# Side-chain replacements in a minibinder for a DUF7674 protein

The target is the DUF7674 domain-containing protein of Pseudooceanicola atlanticus.

Target sequence: MLTRKTMIAPLLDTHPALDAPWQAFRDEWEHLPPEEYPLYLFMEDLVGECSALLHRGDEAAVQAIFDVLETWLTQGDKYVTDCAIVGFIEDMQNTNLHGSGTRPDQFRRFLGPQGRIFWRKVDRFWSHGEIITDDRR

Starting minibinder: DEEIEEIVDEIMDKLKEELGVDYEENRDLYQLFRRSIREQLKSDGEVDFDEAFNSFKARFDFVEQ

Co-folded model of the target and the binder:
């Protein structure tokens, strides 16, 4: 079971490009205990890194990151799954966060089974105002 | 920019009032919304309050389920 304390480590293992953004994030929030870091904010930074990776053509790195997303959704506790859905997936659908000019639809092919379910739910919220739910709860 | 932060503070205060929720229990989400509002002000010079409120409420309602 992944927790708030343990969810980032497997993400950092996907690609060394994430090390500098993570260090910058920790430096920004060093006044808090690590278990209190606002990881929702890091999800915005992660979207920017995914945009840069895809822009450079590193689809393998993007796939590895999205495999971690699927692990968050299948093996995470409530905080981790909330952060994955209304943090990362919601942020990925915000075109303003694609700092290297990518589009949200370019990332759909990297989603696993749970990622596709929640991607659709978030998309329907934006397009039709439908409430986002986790039917597993 | 101190002027931008004052506008952000006003918008966040209105969002907190309309949601009627204890933001201390949801500080992560409020920090996320605060950054989002700030970036929208920097980018567009204004914030669509109804869109911000709907996004806020959707995330919050999901977390509270």

All structures and outcomes here are computed, not measured, and real binding may differ.

## Design 1: Glu51Asp

Glu51Asp leaves predicted affinity about where it was, and the starting design remains the baseline. Position 51, in the binder's third helix, makes no lasting contact with the target as either residue. The replacement shortens the side chain and keeps its charge, so the target probably senses little difference.

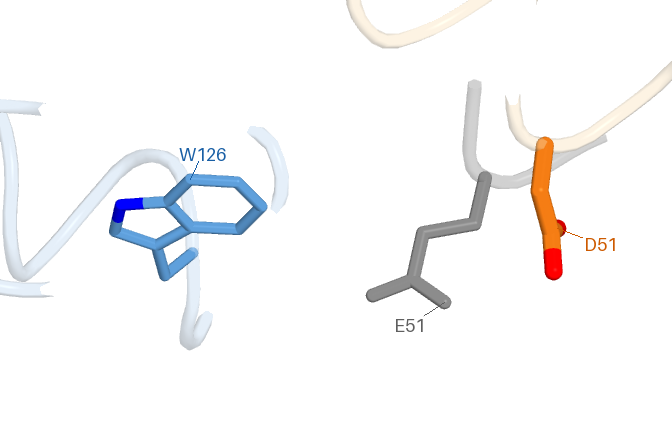
Glu51Asp with target Trp126, showing the old side chain in gray, the new in orange and the target in blue. Dashes in these pictures mark polar contacts in a single prediction; the text follows the consensus of the predictions, so the two can differ.

## Design 2: Arg59Ser

With Arg59Ser, predicted affinity falls. From helix 3, the binder's arginine forms salt bridges with target Glu90 and Asp91, lies against Glu90 and hydrogen-bonds to the backbone of Val86. The serine design cannot be placed reliably on the target. Short and neutral, serine probably lacks both the reach and the charge for this acidic patch.

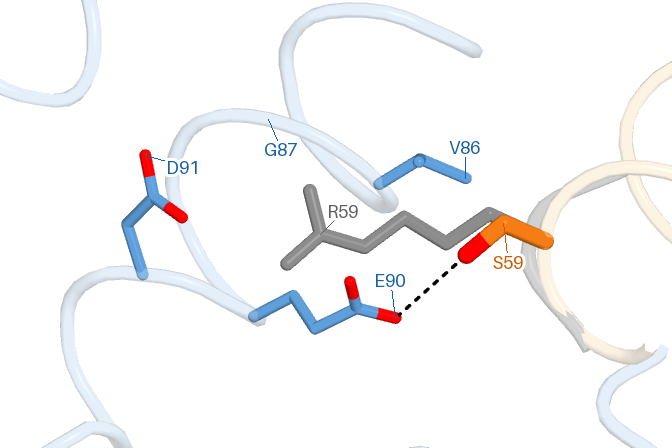
Arg59Ser with target Val86, Gly87, Glu90 and Asp91.

## Design 3: Asp28Phe/Phe62Leu/Val63Asn

Predicted affinity falls for Asp28Phe/Phe62Leu/Val63Asn, and the binding arrangement becomes uncertain. In the baseline, Asp28 of helix 2 pairs with the target's Arg4, hydrogen-bonds to its Tyr79 and nestles against its Pro38 and Tyr40. In helix 3, Phe62 covers a target patch that includes Asp82, Ile85, Val86 and Ile132. Val63 touches target Asp82 and makes a backbone hydrogen bond to Lys78. Losing either the carboxylate at 28 or the ring at 62 could be costly, but the replacements cannot be judged separately.

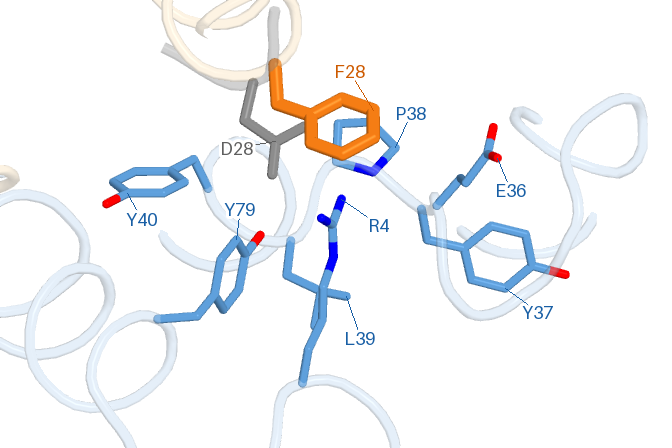
Asp28Phe, overlaid on the baseline's pose, with target Arg4, Pro38, Tyr40 and Tyr79.

## Design 4: Asp13Glu/Gln31Glu/Ala58Lys

Asp13Glu/Gln31Glu/Ala58Lys produces a large rise in predicted affinity and becomes the baseline. Position 13, in helix 1, has no persistent contact before or after. Glu31 in helix 2 rests against target Trp29 and Leu41, as glutamine did, and Lys58 in helix 3 meets target Phe125, as alanine did.

The new contacts arise elsewhere. Binder Arg27 reaches target Leu32, and binder Asp28 adds hydrogen bonds to the backbone of target Leu39 and Tyr40. Helix 2 may be better seated, though no single replacement can be credited.

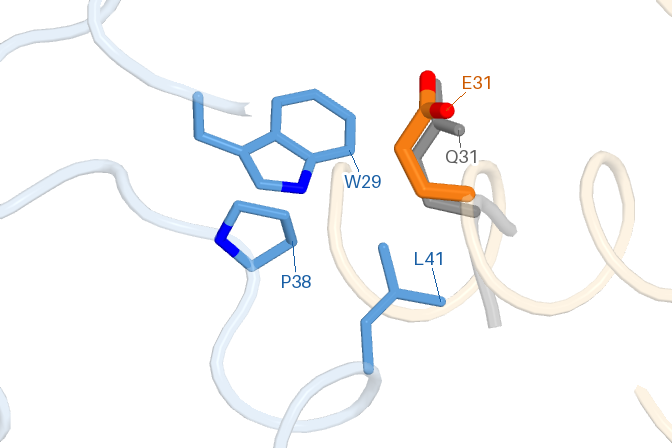
Gln31Glu with target Trp29, Pro38 and Leu41.

## Design 5: Asp28Asn/Glu31Asp/Arg35Val

Under Asp28Asn/Glu31Asp/Arg35Val, predicted affinity falls steeply, and no dependable complex emerges. All three positions lie in helix 2. Asparagine resembles Asp28 in shape but cannot form its salt bridge with target Arg4. Aspartate has less reach than Glu31 toward target Trp29 and Leu41. Valine cannot reproduce the salt bridges from Arg35 to target Glu44 and Asp45, or its side-chain hydrogen bonding. The lost charge pairs are a plausible cause, with each share unknown.

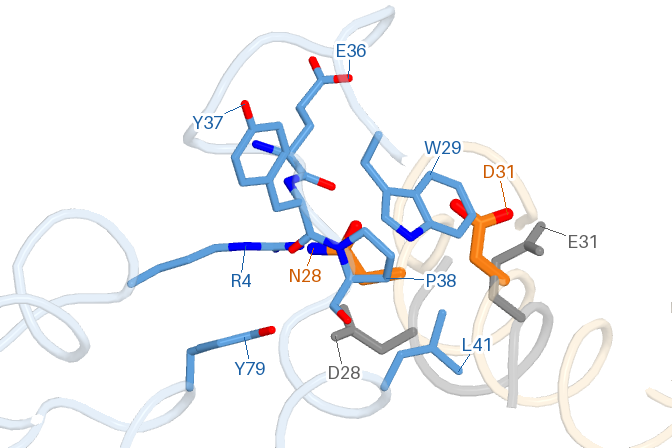
Asp28Asn and Glu31Asp, superimposed on the baseline's pose, with target Arg4, Trp29, Leu41 and Tyr79.

## Design 6: Arg59Ile

Arg59Ile brings a large fall in predicted affinity. The baseline arginine lies against target Val86 and Glu90, hydrogen-bonds to the Val86 backbone and pairs with Glu90 and Asp91. With isoleucine, the binder's position is unresolved. Since serine also fares poorly, the missing ingredient appears to be a long, positive side chain.

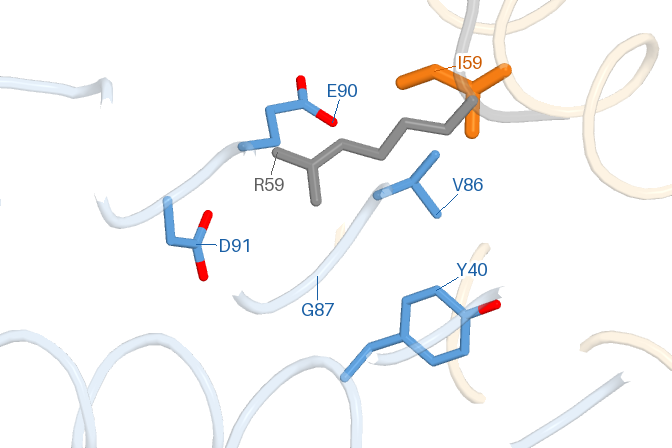
Arg59Ile with target Tyr40, Val86, Glu90 and Asp91.

## Design 7: Ser36Asp

Predicted affinity rises with Ser36Asp, which joins the baseline. Neither residue at this helix 2 position holds a contact with the target, yet the interface shifts. Binder Arg35 gains a salt bridge with target Asp91, binder Arg27 meets target Pro38, and binder Ser55 meets target Trp126. In exchange, the binder's Glu31 leaves the target's Leu41, its Leu32 leaves the target's Glu44, and its Arg35 loses a hydrogen bond to the Leu41 backbone. The benefit seems indirect, and the contacts do not establish its cause.

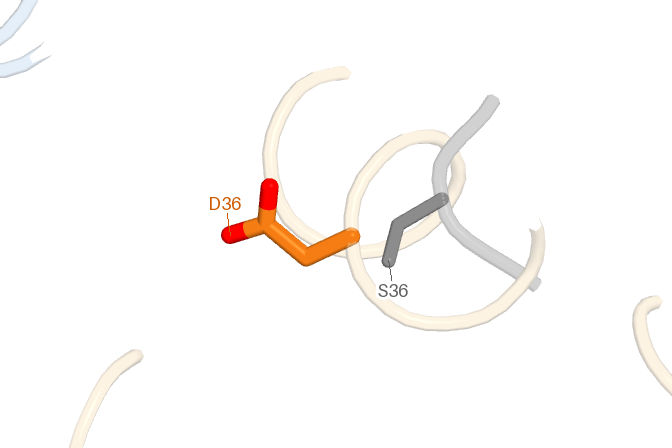
Ser36Asp, with no target residue near enough to be drawn.

## Design 8: Glu31Arg/Arg35His/Lys58Arg

For Glu31Arg/Arg35His/Lys58Arg, predicted affinity falls sharply. Both new arginines broaden their contacts. Arg31 adds target Leu32 and Pro38 to Trp29, while Arg58 adds target Trp126 and Ile132 to Phe125 and pairs with Glu90. His35, however, keeps contact with target Leu41 without the salt bridges to Glu44 and Asp91. Binder Asp36 now sits near the like charge of target Glu44, and binder Arg27 and Asp28 both lose target Pro38. Poorer charge matching along helix 2 may outweigh the added packing, though the three effects are entangled.

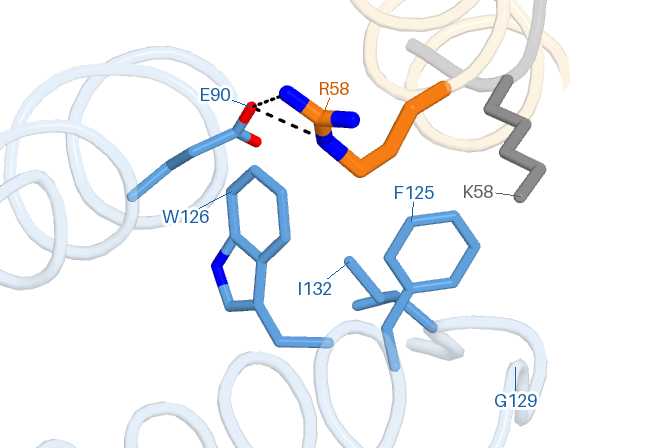
Lys58Arg with target Glu90, Phe125, Trp126 and Ile132.

## Design 9: Phe56Tyr

Phe56Tyr makes predicted affinity fall. Neither ring at this helix 3 position engages the target consistently. Binder Ser55 loses target Trp126, while binder Arg59 gains packing against target Glu90. The added hydroxyl may disturb the binder's own packing, but the contacts leave the reason open.

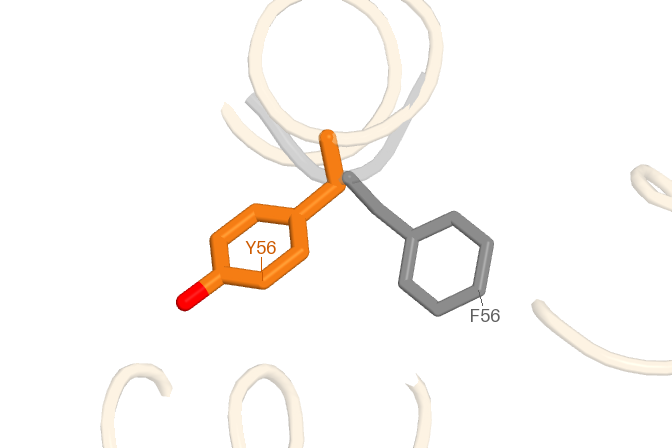
Phe56Tyr, with no target residue within drawing range.

## Design 10: Lys57Arg

With Lys57Arg, predicted affinity is essentially unchanged, and the baseline keeps lysine. Neither side chain has a stable target partner, although binder Arg35 gains packing against target Glu44. As at position 51, this part of helix 3 seems to tolerate a replacement that preserves charge.

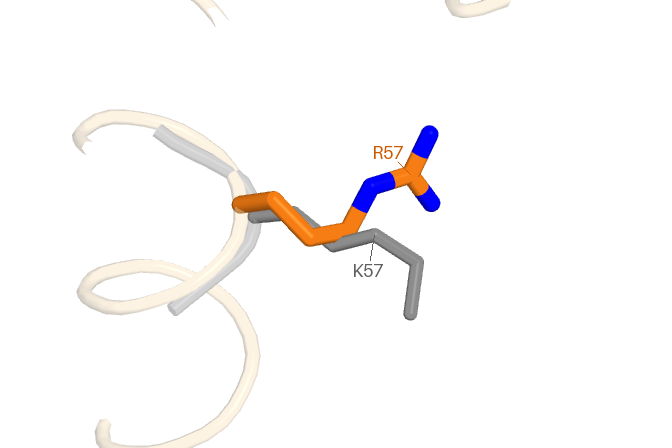
Lys57Arg, with no target residue close enough to appear.

## Design 11: Arg27Leu/Leu32Ile/Ser55Gly

Predicted affinity falls with Arg27Leu/Leu32Ile/Ser55Gly. From helix 2, binder Arg27 touches target Leu32 and Pro38 and holds target Glu36 by a salt bridge and a backbone hydrogen bond. Leucine lies against target Trp29 and Pro38 but offers neither polar interaction. Binder Ile32 keeps target Tyr40 and loses Leu41, while Gly55 gives up target Trp126. Glycine also tends to destabilize helices. Any of these changes could contribute.

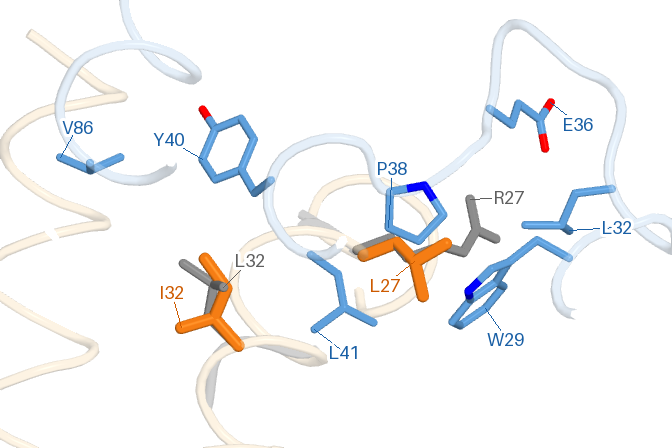
Arg27Leu and Leu32Ile with target Trp29, Glu36, Pro38, Tyr40 and Leu41.

## Design 12: Arg59Ile

Arg59Ile, now on the baseline carrying Asp36, causes a large fall in predicted affinity. Isoleucine retains the arginine's contact with target Val86 and adds Phe125, but the salt bridge to Glu90 disappears. Binder Asp36 comes close to that same target carboxylate, and, among other shifts, binder Phe62 loses target Asp82. Hydrophobic contact apparently cannot make up for leaving Glu90 without its positive partner.

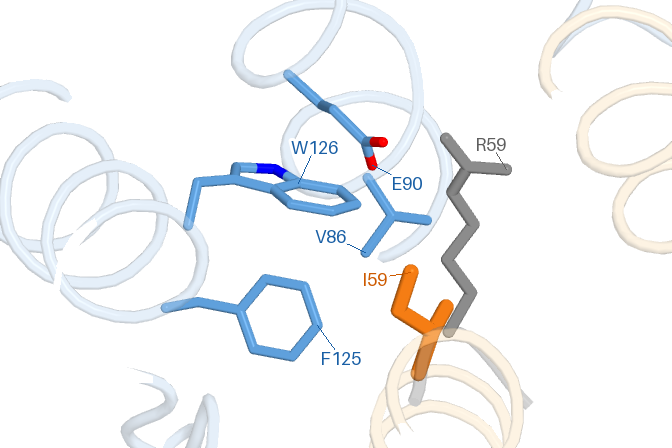
Arg59Ile with target Val86, Glu90, Phe125 and Trp126.

## Design 13: Glu39Ile

On making Glu39Ile, predicted affinity falls. The helix 2 glutamate has no regular target contact, whereas isoleucine touches target Asn96. Binder Arg35 and Arg59 also gain packing against target Glu44 and Glu90, respectively. These additions do not explain the decline, and they show that a design with more contacts need not be predicted to bind better.

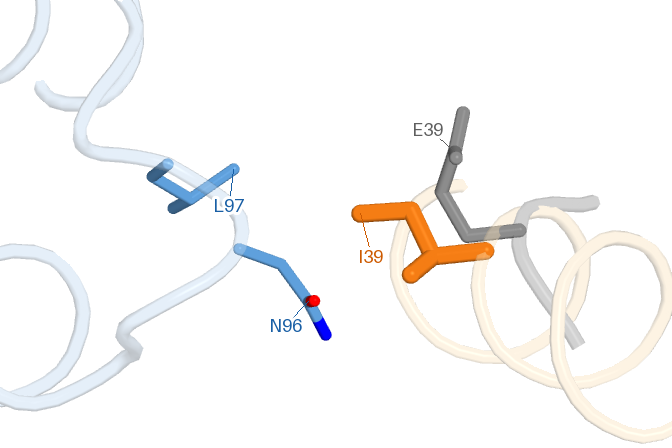
Glu39Ile with target Asn96 and Leu97.

## Design 14: Asp28Glu

Asp28Glu leads to a steep fall in predicted affinity. Glutamate keeps the salt bridge to target Arg4, the hydrogen bonds to Tyr79 and the Leu39 backbone, and the surrounding packing. It loses the hydrogen bond to the backbone of target Tyr40. Nearby, binder Arg27 loses target Leu32 and Pro38, and binder Glu31 trades target Trp29 for Leu41. The extra methylene probably displaces this end of helix 2, suggesting that the site selects for length even when charge is preserved.

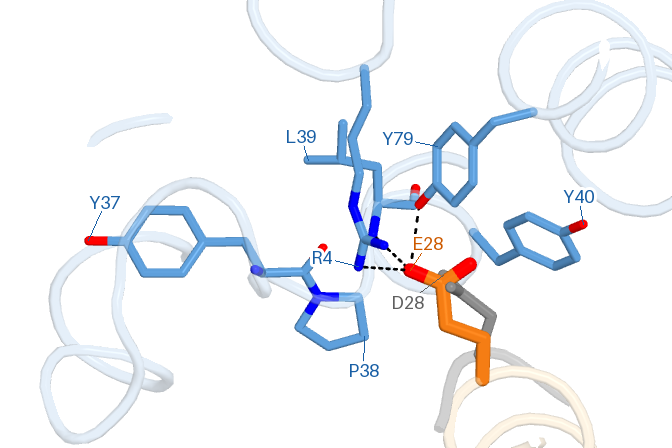
Asp28Glu with target Arg4, Pro38, Leu39, Tyr40 and Tyr79.

## Design 15: Lys58Gln

Predicted affinity falls when Lys58Gln is introduced. Both side chains lie against target Phe125, but binder Ser55 loses target Trp126. Lysine's positive charge may suit the aromatic ring and the generally acidic target, although it forms no salt bridge here and the explanation is tentative.

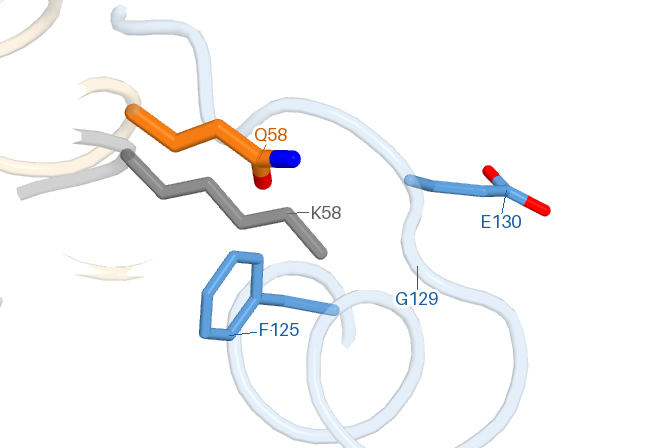
Lys58Gln with target Phe125, Gly129 and Glu130.

## Design 16: Arg35Asp/Ser55Phe/Arg59Tyr

With Arg35Asp/Ser55Phe/Arg59Tyr, predicted affinity falls a long way, and the modelled placement is unreliable. Aspartate puts a negative charge where Arg35 paired with target Glu44 and Asp91. Tyrosine removes the charge with which Arg59 held target Glu90, and phenylalanine adds bulk where Ser55 met target Trp126. Repulsion and crowding are both possible causes.

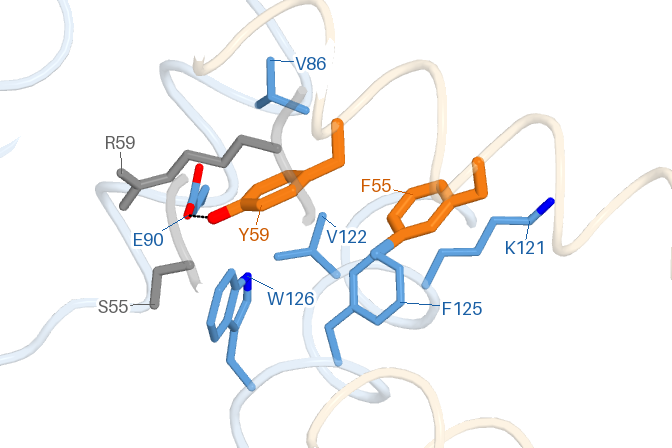
Arg59Tyr and Ser55Phe with target Val86, Glu90, Phe125 and Trp126.

## Design 17: Arg35Glu/Arg59Asn/Phe62Trp

Arg35Glu/Arg59Asn/Phe62Trp gives a large fall in predicted affinity, with no trustworthy arrangement of the two chains. The target's Glu44, Glu90 and Asp91 again lose their arginine partners, and position 35 turns acidic. Tryptophan must also fit where Phe62 lay against target Asp82, Ile85, Val86 and Ile132. The charge changes could suffice to explain the result, so it says little about the larger ring.

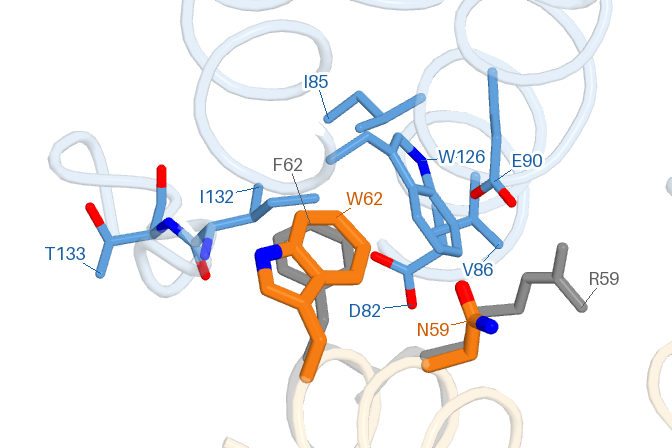
Phe62Trp and Arg59Asn, laid over the baseline's pose, with target Asp82, Ile85, Val86, Glu90 and Ile132.

## Design 18: Asp28Tyr/Phe62Met/Val63Glu

Predicted affinity falls markedly for Asp28Tyr/Phe62Met/Val63Glu, and the binding geometry is left in doubt. Tyrosine is neutral and far larger than the aspartate held by target Arg4, Tyr79 and the nearby backbone. Methionine removes the ring that covered target Ile85, Val86 and Ile132, and glutamate brings a like charge to where Val63 touched target Asp82. Position 28 is a likely contributor, given its sensitivity to glutamate, but it is not isolated here.

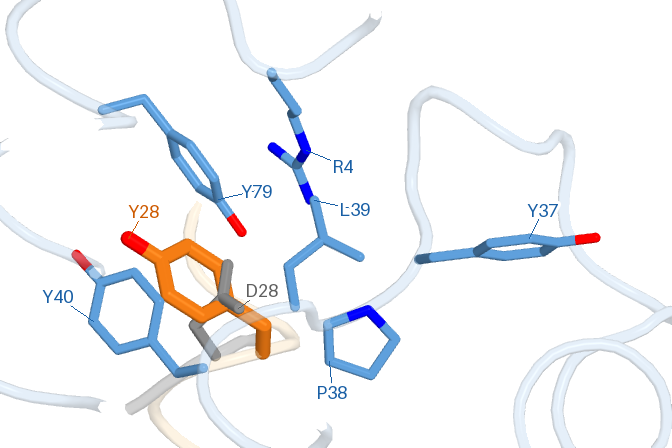
Asp28Tyr, overlaid on the baseline's pose, with target Arg4, Pro38, Leu39, Tyr40 and Tyr79.

## The resulting binder

Design 7 is the best overall, carrying Asp13Glu/Gln31Glu/Ser36Asp/Ala58Lys. Its predicted affinity is far above that of the starting design, and its interface is modelled with confidence.

Final sequence: DEEIEEIVDEIMEKLKEELGVDYEENRDLYELFRRDIREQLKSDGEVDFDEAFNSFKKRFDFVEQ

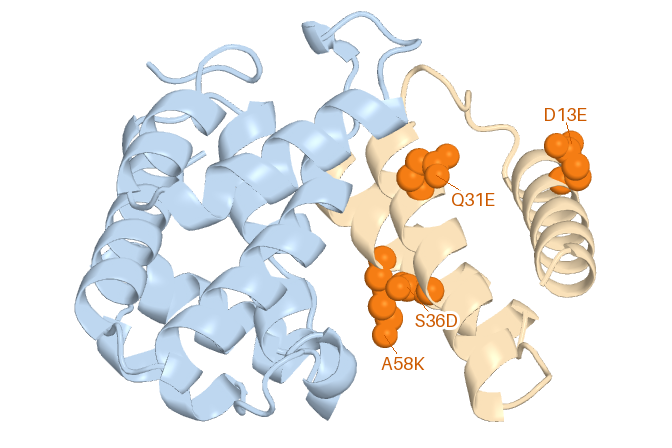
The final complex, with the target in pale blue, the binder in pale orange and side chains that differ from the start as orange spheres.

## What the target wants from a binder

The predictions favor two helices that combine closely fitted charges with nonpolar packing. The clearest preferences are at binder positions 28 and 59. Position 28 suits a short carboxylate that meets the target's Arg4, Tyr79 and Leu39–Tyr40 backbone together. Position 59 suits arginine, which reaches past target Val86 to Glu90. Single replacements also favor the binder's Lys58 over glutamine and, away from direct contact, Asp36 over serine, Glu39 over isoleucine and Phe56 over tyrosine.

Other preferences rest on contacts and grouped replacements and are less certain. The models favor binder Arg35 for target Glu44 and Asp91, and binder Arg27 for target Glu36. The binder's Leu29 and Leu32 supply packing around target Tyr40, with Glu31 beside target Trp29 and a small Ser55 beside target Trp126. Binder Phe62 covers target Ile85, Val86 and Ile132, and Val63 lies next to target Asp82.

The predictions argue against lengthening Asp28, removing the positive charge at 59, placing an acid at 35, or trading salt bridges for extra hydrophobic contact.